Editing a nanobody against a bacterial ABC transporter

The target was a bacterial ABC transporter, possibly a single domain of it: MPATPVLRVHRLTKTYASGSRTLTVLRDVSFAVAEGETCAIVGPSGSGKTTLLGLCAGLDDPTEGTVELCGIDLGPLSEDARAEVRNRYVGFVFQTFQLIPTLTALENVMVPAELRGETGVLDHARALLEQVGLGDRLDHYPAQLSGGEQQRVALARAFINRPTILFADEPTGNLDDETGTAIERLIFDLNRAAGTTLVIVTHDLDLARRTGRIIRLKGGRVVSDEPTAVSGAVQDEPVEEGPVEERSVAS

The starting nanobody, numbered sequentially along its chain, was: EVQLLESGGGEVQPGGSLRLSCAASGFTISYYVMSWYRQAPGKQREWVSTILFSGSTKYAESVKGRFTISRDNAKNTLYLQMSSLRAEDTAVYYCARYKLISGDFENSAGYDVWGQGTLVTVKP

Here is the predicted structure of the unmutated complex.
């Protein structure tokens, strides 16, 4: 029996308009990600990969096409319903960490679970922070934490609600090589420990090669989609920097 | 103090069944990845089964379909239900708590808490 995909993207198109000008960032993008699968989306600056991740996570609406998360079509949902889907099924890790600066590490991890009104959250958040190596930093504020420590808090936060899928947007892009390598190992170990589906957007081919599948974007289109273990394509095709045609416009 | 205590081992005939228990104290078992390992006389410690945060399970090929890992969160206890036992299953069985960043459930070095073990003997 084929597995029901955790993420299904069908003919996804995103166009921005400003007055008389339009810019199409994504063009007829289709793929599906199975439960437990790890996948990298790679491409040069301006390829549309961050836009694609935002659409997949239900943070923005496509111009055309559909996104289905955990069997739920996001298109007909109200914004409140999309937020509920994100809170229940999605973990997210950002390049810029996105911690609440007035909350401690422990409080930051608890926020997504407190939105659900659950009990026992404190003990779970402590166990996650201890497991990511921050047992001695529970009461520290983000300003007191290094970039690597902030990302460890963000990872613990991403897993507090036991998500089905984790999206990571350039998760080591603001970190030095040694710290970035440690965070990468932690991402994959948490992914395995939780049994989550993982989608990473990155320009780093070494990181991409650690996933089981690489989807390449160029000019807003999928140009290849291959298993990492089977293909040598990653070895021979460096990520290209394309010309920037993207305009930041409100729609 | 953080401890794991196995029980339920014993002698059994080929084709028989046993259920092993592992009582955890000092931590909440459902917040950690937990595994069973075994060590036959003269052999290296061998991975048997793992239960993830989610409750999803993984098994060594040699035991797939015959062994079932589970946990009872209310009793803070890990189980291994063994059926269709064979002579090759004779070993001391250990439960273990996985340490993140270790990277591999099948590598015994990746575990930070171990029980003292319970002996399972399958008569020839």
């Amino acid at each position: 029996m084929p597995a029901t995909p955790v993420l299904r993207v069908h003919r996804l198109t995103k166009t921005y308009a400003s007055g008389s000008r339009t810019l199409t960032v994504l063009r007829d993008v289709s793929f599906a990600v199975a439960e437990g699968e790890t996948c990298a989306i790679v491409g040069p600056s301006g390829s549309g990969k961050t836009t694609l991740l935002g659409l997949c996570a239900g943070l923005d609406d496509p111009t055309e096409g559909t996104v289905e998360l955990c069997g739920i079509d996001l298109g007909p949902l109200s914004e409140d319903a999309r937020a509920e889907v994100r809170n229940r099924y999605v973990g997210f890790v950002f390049q810029t960490f996105q911690l609440i600066p007035t909350l401690t590490a422990l409080e930051n991890v608890m926020v997504p679970a407190e939105l659900r009104g659950e009990t026992g959250v404190l003990d779970h958040a402590r166990a996650l922070l201890e497991q990511v190596g921050l047992g001695d930093r529970l009461d520290h504020y983000p300003a007191q934490l290094s970039g690597g420590e902030q990302q460890r808090v963000a990872l613990a936060r991403a897993f507090i609600n036991r998500p089905t899928i984790l999206f990571a947007d350039e998760p080591t892009g603001n970190l030095d090589d040694e710290t970035g390598t440690a965070i990468e190992r932690l991402i994959f170990d948490l992914n395995r420990a939780a049994g989550t589906t993982l989608v990473i957007v990155t320009h780093d081919l070494d990181l991409a090669r650690r996933t089981g599948r690489i989807i390449r974007l160029k000019g807003g289109r999928v140009v290849s989609d291959e298993p990492t273990a089977v293909s040598g394509a990653v070895q021979d095709e460096p990520v290209e920097e394309g010309p920037v045609e993207e305009r930041s416009v409100a729609s | 103090e953080v401890q794991l205590l196995e029980s339920g081992g014993g002698e059994v005939q080929p084709g028989g069944s046993l259920r092993l228990s592992c009582a955890a104290s000092g931590f909440t078992i459902s917040y950690y990845v937990m595994s069973w390992y075994r060590q036959a006389p003269g052999k290296q410690r061998e991975w048997v089964s793992t239960i993830l945060f989610s409750g999803s399970t993984k098994y060594a090929e040699s035991v797939k379909g015959r062994f079932t890992i589970s946990r009872d969160n209310a009793k803070n206890t890990l189980y291994l239900q063994m059926s269709s036992l064979r002579a090759e299953d004779t070993a001391v069985y250990y439960c273990a708590r996985y340490k993140l960043i270790s990277g591999d459930f099948e590598n015994s070095a990746g575990y930070d808490v171990w029980g003292q073990g319970t002996l399972v003997t399958v008569k020839p």

All structures and effects described here are computed predictions, plausible but not verified by measurement.

Variant 1. After I101Y and G103R in CDR3, predicted binding was on par with that of the starting design. I101 had rested against target R185, and backbone hydrogen bonds had linked I101 to target D189 and G103 to target D189 and R192. The edited binder docked differently, with Y101 against target L59, G91, F92 and F94, and R103 in a salt bridge with target D60. The new arrangement offered no advantage, so the starting design was kept.

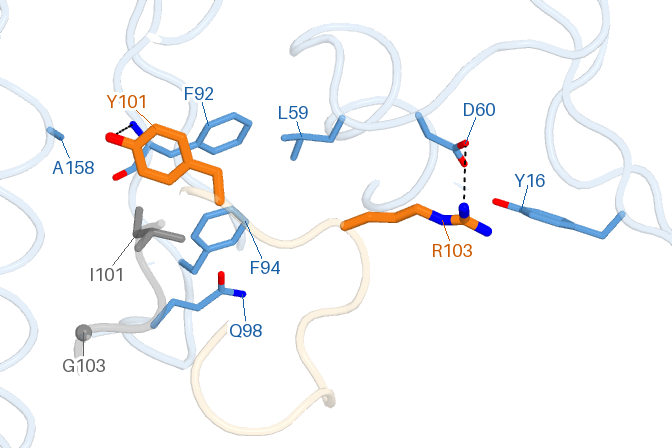
I101Y and G103R near target L59, D60, F92 and F94, with the old binder laid onto the new pose, old side chains in gray, new ones in orange and target residues in blue. Only one of the repeated predictions is pictured each time, with dashes for its possible hydrogen bonds; the text goes by what most predictions agree on, which may be fewer bonds.

Variant 2. The pairing of F53I in CDR2 with I101L was predicted to lower affinity sharply. The F53 ring had lain against target Q131, A193 and A194, and its backbone had bonded to that of A193. Isoleucine may cover this patch less well than a flat ring, but the variant could not be placed reliably, and either edit could have been responsible.

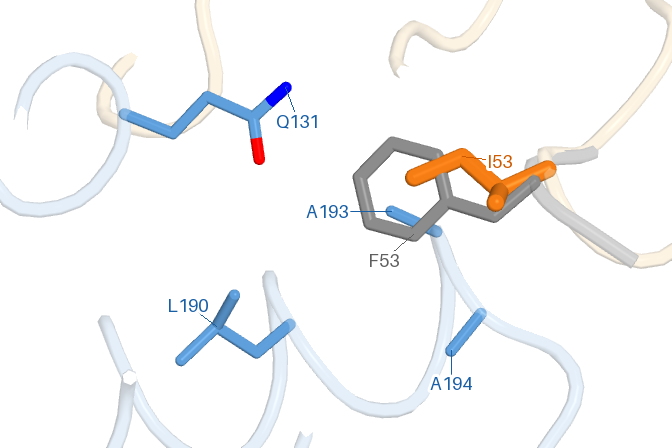
F53I beside target Q131, L190, A193 and A194.

Variant 3. With Y31D in CDR1 and Y98R in CDR3, the binder was expected to bind far less tightly. Y31 had covered target D123, H124 and A127, while Y98 had hydrogen-bonded to target D189. No dependable binding mode emerged. Aspartate at 31 removed a ring and would have put negative charge near target D123, a plausible penalty, though Y98R may also have contributed.

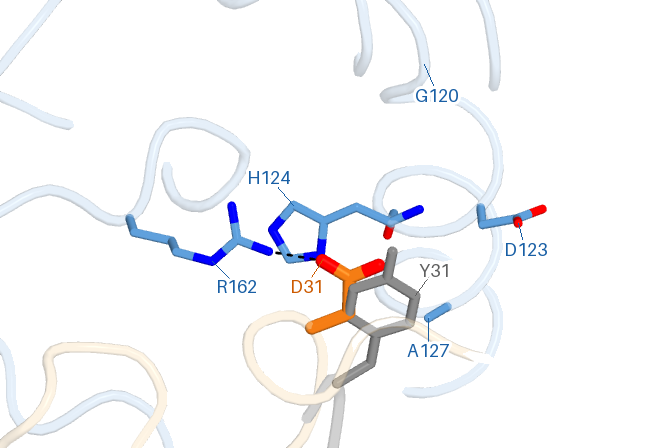
Y31D beside target D123, H124 and A127.

Variant 4. Modelled binding after Y31K and the CDR3 edit F105L was far worse than that of the starting design. The edits removed the Y31 ring from the target helix bearing H124, and the F105 ring from target R192. The new contacts were uncertain, but any attraction between lysine and target D123 apparently could not make up for the lost aromatic surfaces.

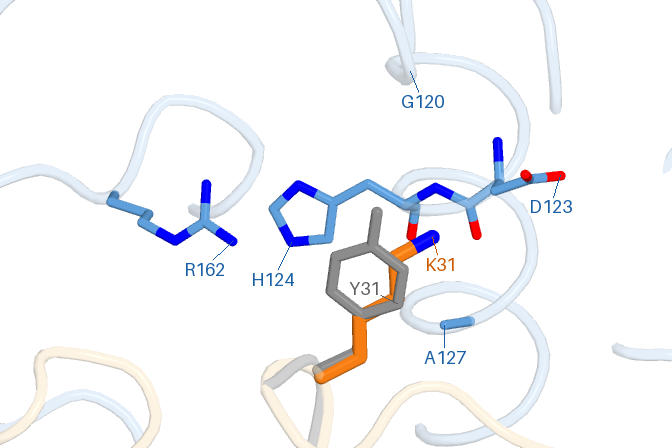
Y31K near target D123, H124 and A127, with the variant laid onto the earlier design's pose.

Variant 5. Y31H together with S54N in CDR2 was predicted to enhance affinity. Histidine kept the packing of tyrosine and added a hydrogen bond to target D123. Where S54 had only grazed target A194, the longer asparagine hydrogen-bonded to the backbone of A194 and G195. Binder T28 also gained a bond to target D123, and the backbones of binder S30 and F53 bonded to target R162, although those of I101 and G103 let go of target D189. Added polar contacts in CDR1 and CDR2 seemed to outweigh that loss, and this became the best design so far.

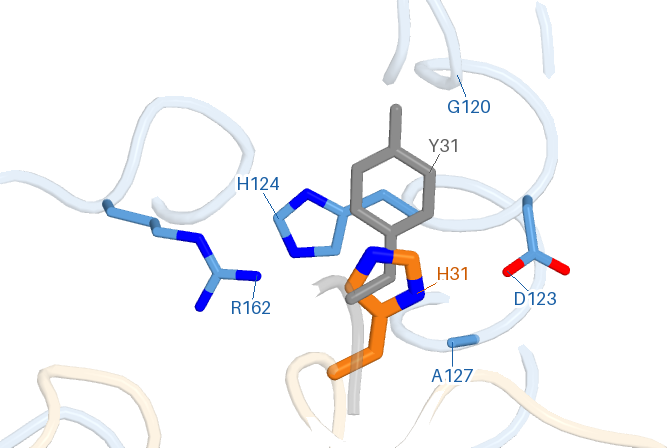
Y31H beside target D123, H124, A127 and R162.

Variant 6. With L52Y in CDR2 and I101R, much weaker binding was expected than for variant 5. L52 had sat against target A193, and I101 had only brushed target R185 and D189. Tyrosine may have been too bulky, or arginine poorly suited to the nearby nonpolar surface, but without a trustworthy pose neither idea could be checked.

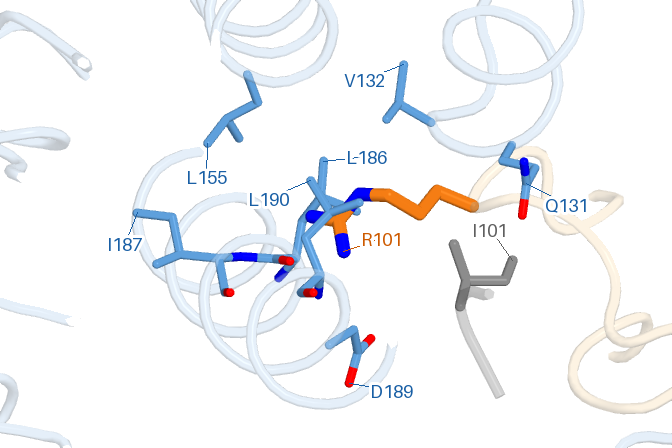
I101R near target V132, L186, D189 and L190, with the variant laid onto the earlier design's pose.

Variant 7. After Y32L in CDR1 and I101V, computed binding fell far below that of the best design so far. Y32 had leaned on target A127 and Q131, whereas I101 had made little contact. That made loss of the tyrosine the likelier cause, although the edits were not separated and the variant's position on the target was unresolved.

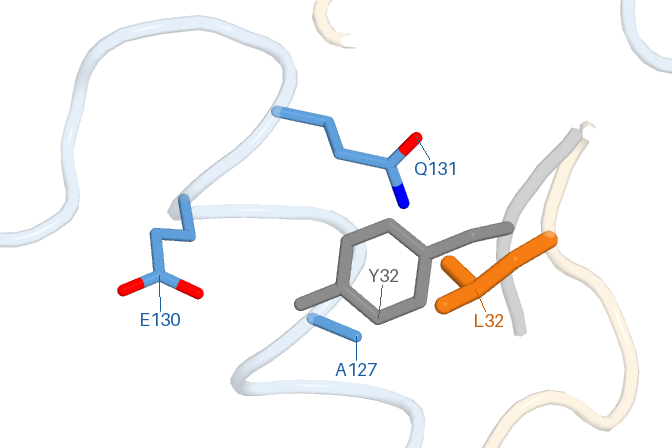
Y32L near target A127, E130 and Q131, with the variant laid onto the earlier design's pose.

Variant 8. H31F combined with S102G in CDR3 was computed to be affinity-enhancing. Phenylalanine stayed against target D123, H124 and A127, though the hydrogen bonds from binder positions 31 and 28 to D123 disappeared, as did L52's contact with target A193. S102 had skimmed target R185, and G102 skimmed D189 instead, while neighbouring I101 settled against target V132. A larger ring, a more pliable loop or both may have helped. Both edits were carried forward.

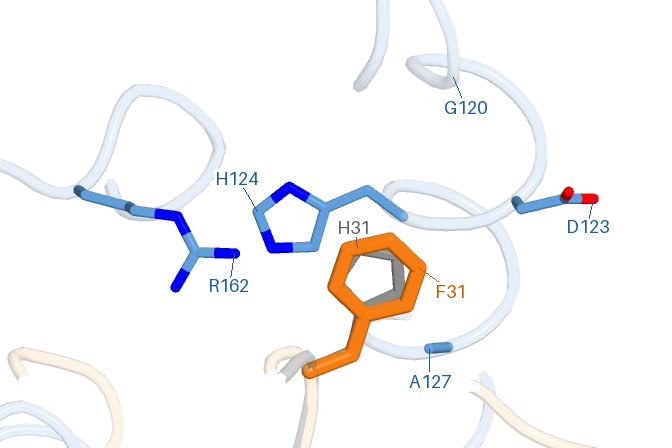
H31F beside target D123, H124 and A127.

Variant 9. With F31Y and the CDR3 edit G110S, the binder was expected to bind more tightly than variant 8. The restored tyrosine kept the ring contacts, and its hydroxyl reached the backbone of target G120. Position 110 made no lasting target contact before or after, so any effect there was probably indirect. The G102 backbone gained a hydrogen bond to target D189, while binder L100 lost contact with target L186. This became the best design so far.

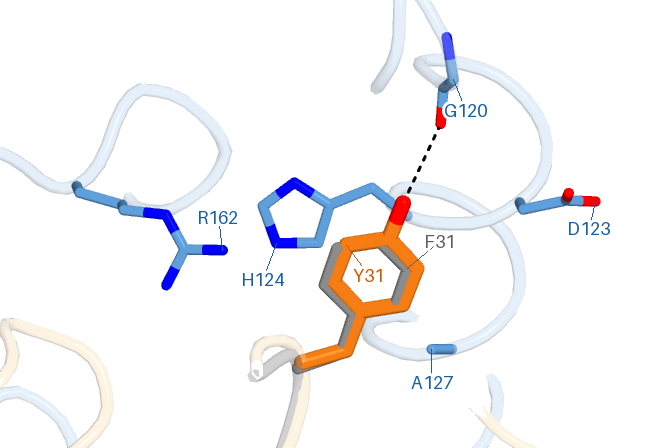
F31Y beside target G120, D123, H124 and A127.

Variant 10. Predicted binding after V33P in CDR1 and S108E in CDR3 was far worse than that of variant 9. Proline met target A193 as valine had, and position 108 stayed clear of the target. However, binder F53 shifted from target A193 toward H124 and R162, and L100 lost target D189, although N54 gained a backbone bond to target A194. Proline's constrained backbone may have distorted the surrounding loops.

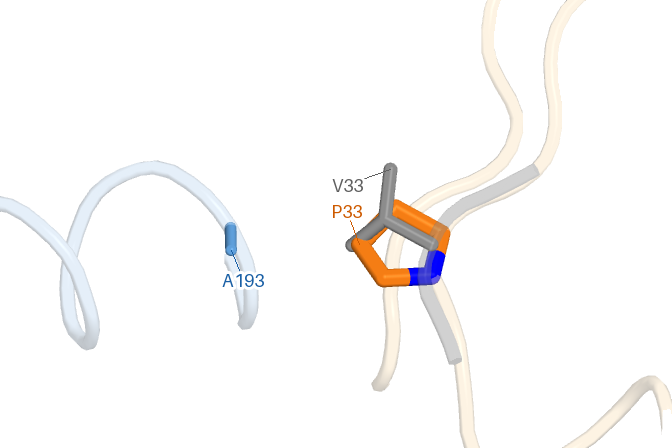
V33P beside target A193.

Variant 11. The CDR3 edits S108E and A109R were predicted to preserve affinity. Neither position engaged the target steadily, with old or new side chains. Tolerance of glutamate here suggested that proline had been the main problem in variant 10. Variant 9 remained the best design so far.

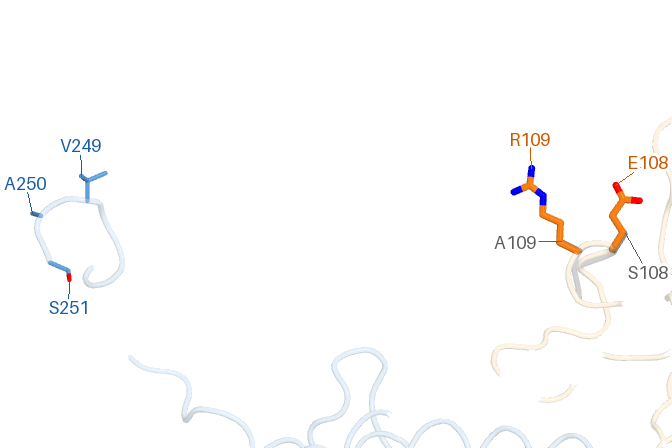
S108E and A109R, shown with target V249, A250 and S251.

Variant 12. With Y32Q and S108T, the binder was expected to hold far less tightly. Glutamine only grazed target Q131, where tyrosine had packed against both A127 and Q131, and position 108 remained out of contact. The binder also lost the bonds from Y31 to target G120 and from F53 to target R162, along with I101's contact with target V132. Read alongside variant 7, this suggested that the Y32 ring braced the wider interface.

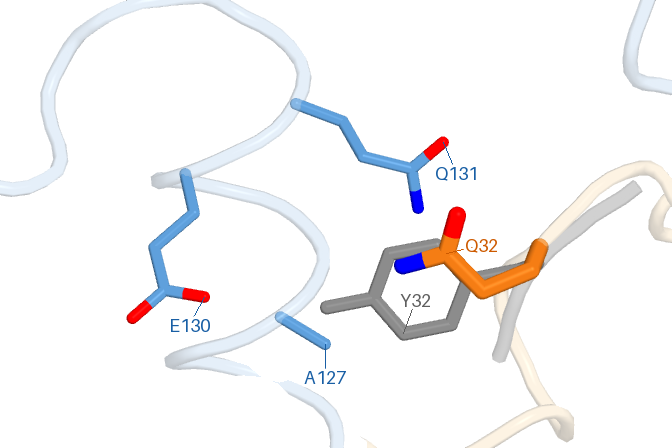
Y32Q beside target A127, E130 and Q131.

Variant 13. After N54G and S108P, modelled binding roughly matched that of the best design so far. Glycine gave up asparagine's hydrogen bonds to target A194 and G195 and lightly touched target R162, while P108, like serine, made no steady contact. The contacts did not explain why the loss cost so little. Neither edit was kept.

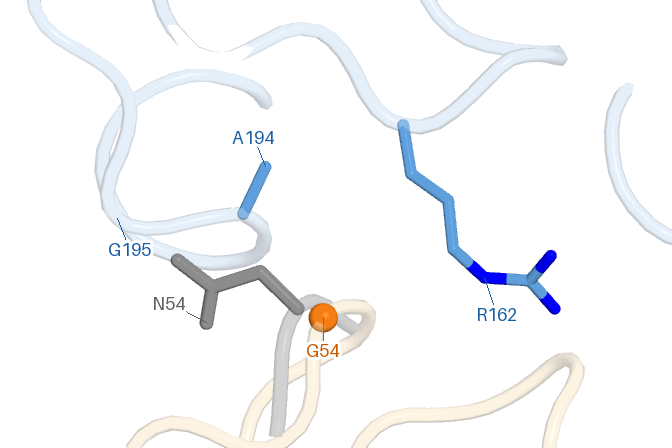
N54G beside target R162, A194 and G195.

Variant 14. The combination of N54S and S110A was predicted to be strongly affinity-lowering. Serine lost the bonds to target A194 and G195, and position 110 still lay off the interface. In CDR3, I101 left target V132 and G102 lost its bond to target D189, though L100 regained target L186. Since variant 13 had shed the same asparagine bonds harmlessly, S110A may have unsettled CDR3, or glycine may fit position 54 in a way serine cannot.

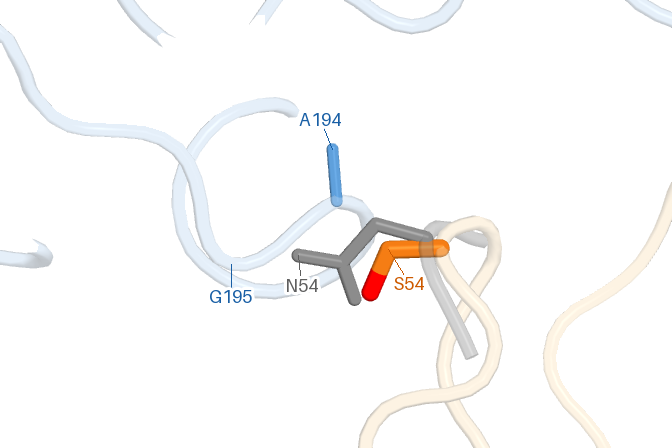
N54S beside target A194 and G195.

Variant 15. With G102S and S108P, the binder was expected to bind less tightly than variant 9. The backbone hydrogen bond from G102 to target D189 gave way to a glancing contact, and position 108 again stayed clear. Because S108P had been tolerated in variant 13, losing the flexible glycine was the likelier cause.

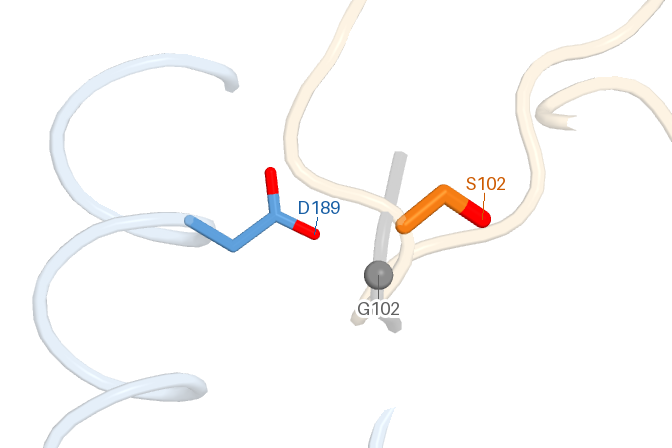
G102S beside target D189.

Variant 9 was the best design overall, with far better predicted binding than the start. It carried S54N, S102G and G110S, with position 31 back at tyrosine: EVQLLESGGGEVQPGGSLRLSCAASGFTISYYVMSWYRQAPGKQREWVSTILFNGSTKYAESVKGRFTISRDNAKNTLYLQMSSLRAEDTAVYYCARYKLIGGDFENSASYDVWGQGTLVTVKP

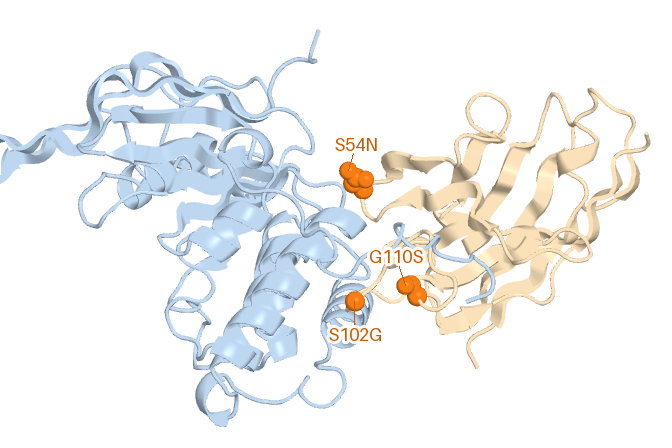
The final complex, with the target in pale blue, the binder in pale orange and side chains that differ from the start as orange spheres.

Against this target, the predictions favored aromatic rings laid on helical surfaces, supported by hydrogen bonds involving backbone atoms. Binder position 31 did best with a ring over target D123, H124 and A127, particularly tyrosine, which could also reach target G120. The favored designs kept Y32 against target Q131, V33 and F53 against target A193, and F105 against target R192. In the best one, nonpolar L100 and I101 met target L190 and V132 respectively.

The predictions also favored glycine at 102, whose backbone bonded to target D189, asparagine at 54, where glycine seemed tolerable, and possibly serine at 110. Positions 108 and 109 accepted changes without evident gain. Because edits came in pairs, the cautions are inferences: avoid charged residues at 31, proline at 33, and replacing the interface's aromatic rings with non-aromatic side chains.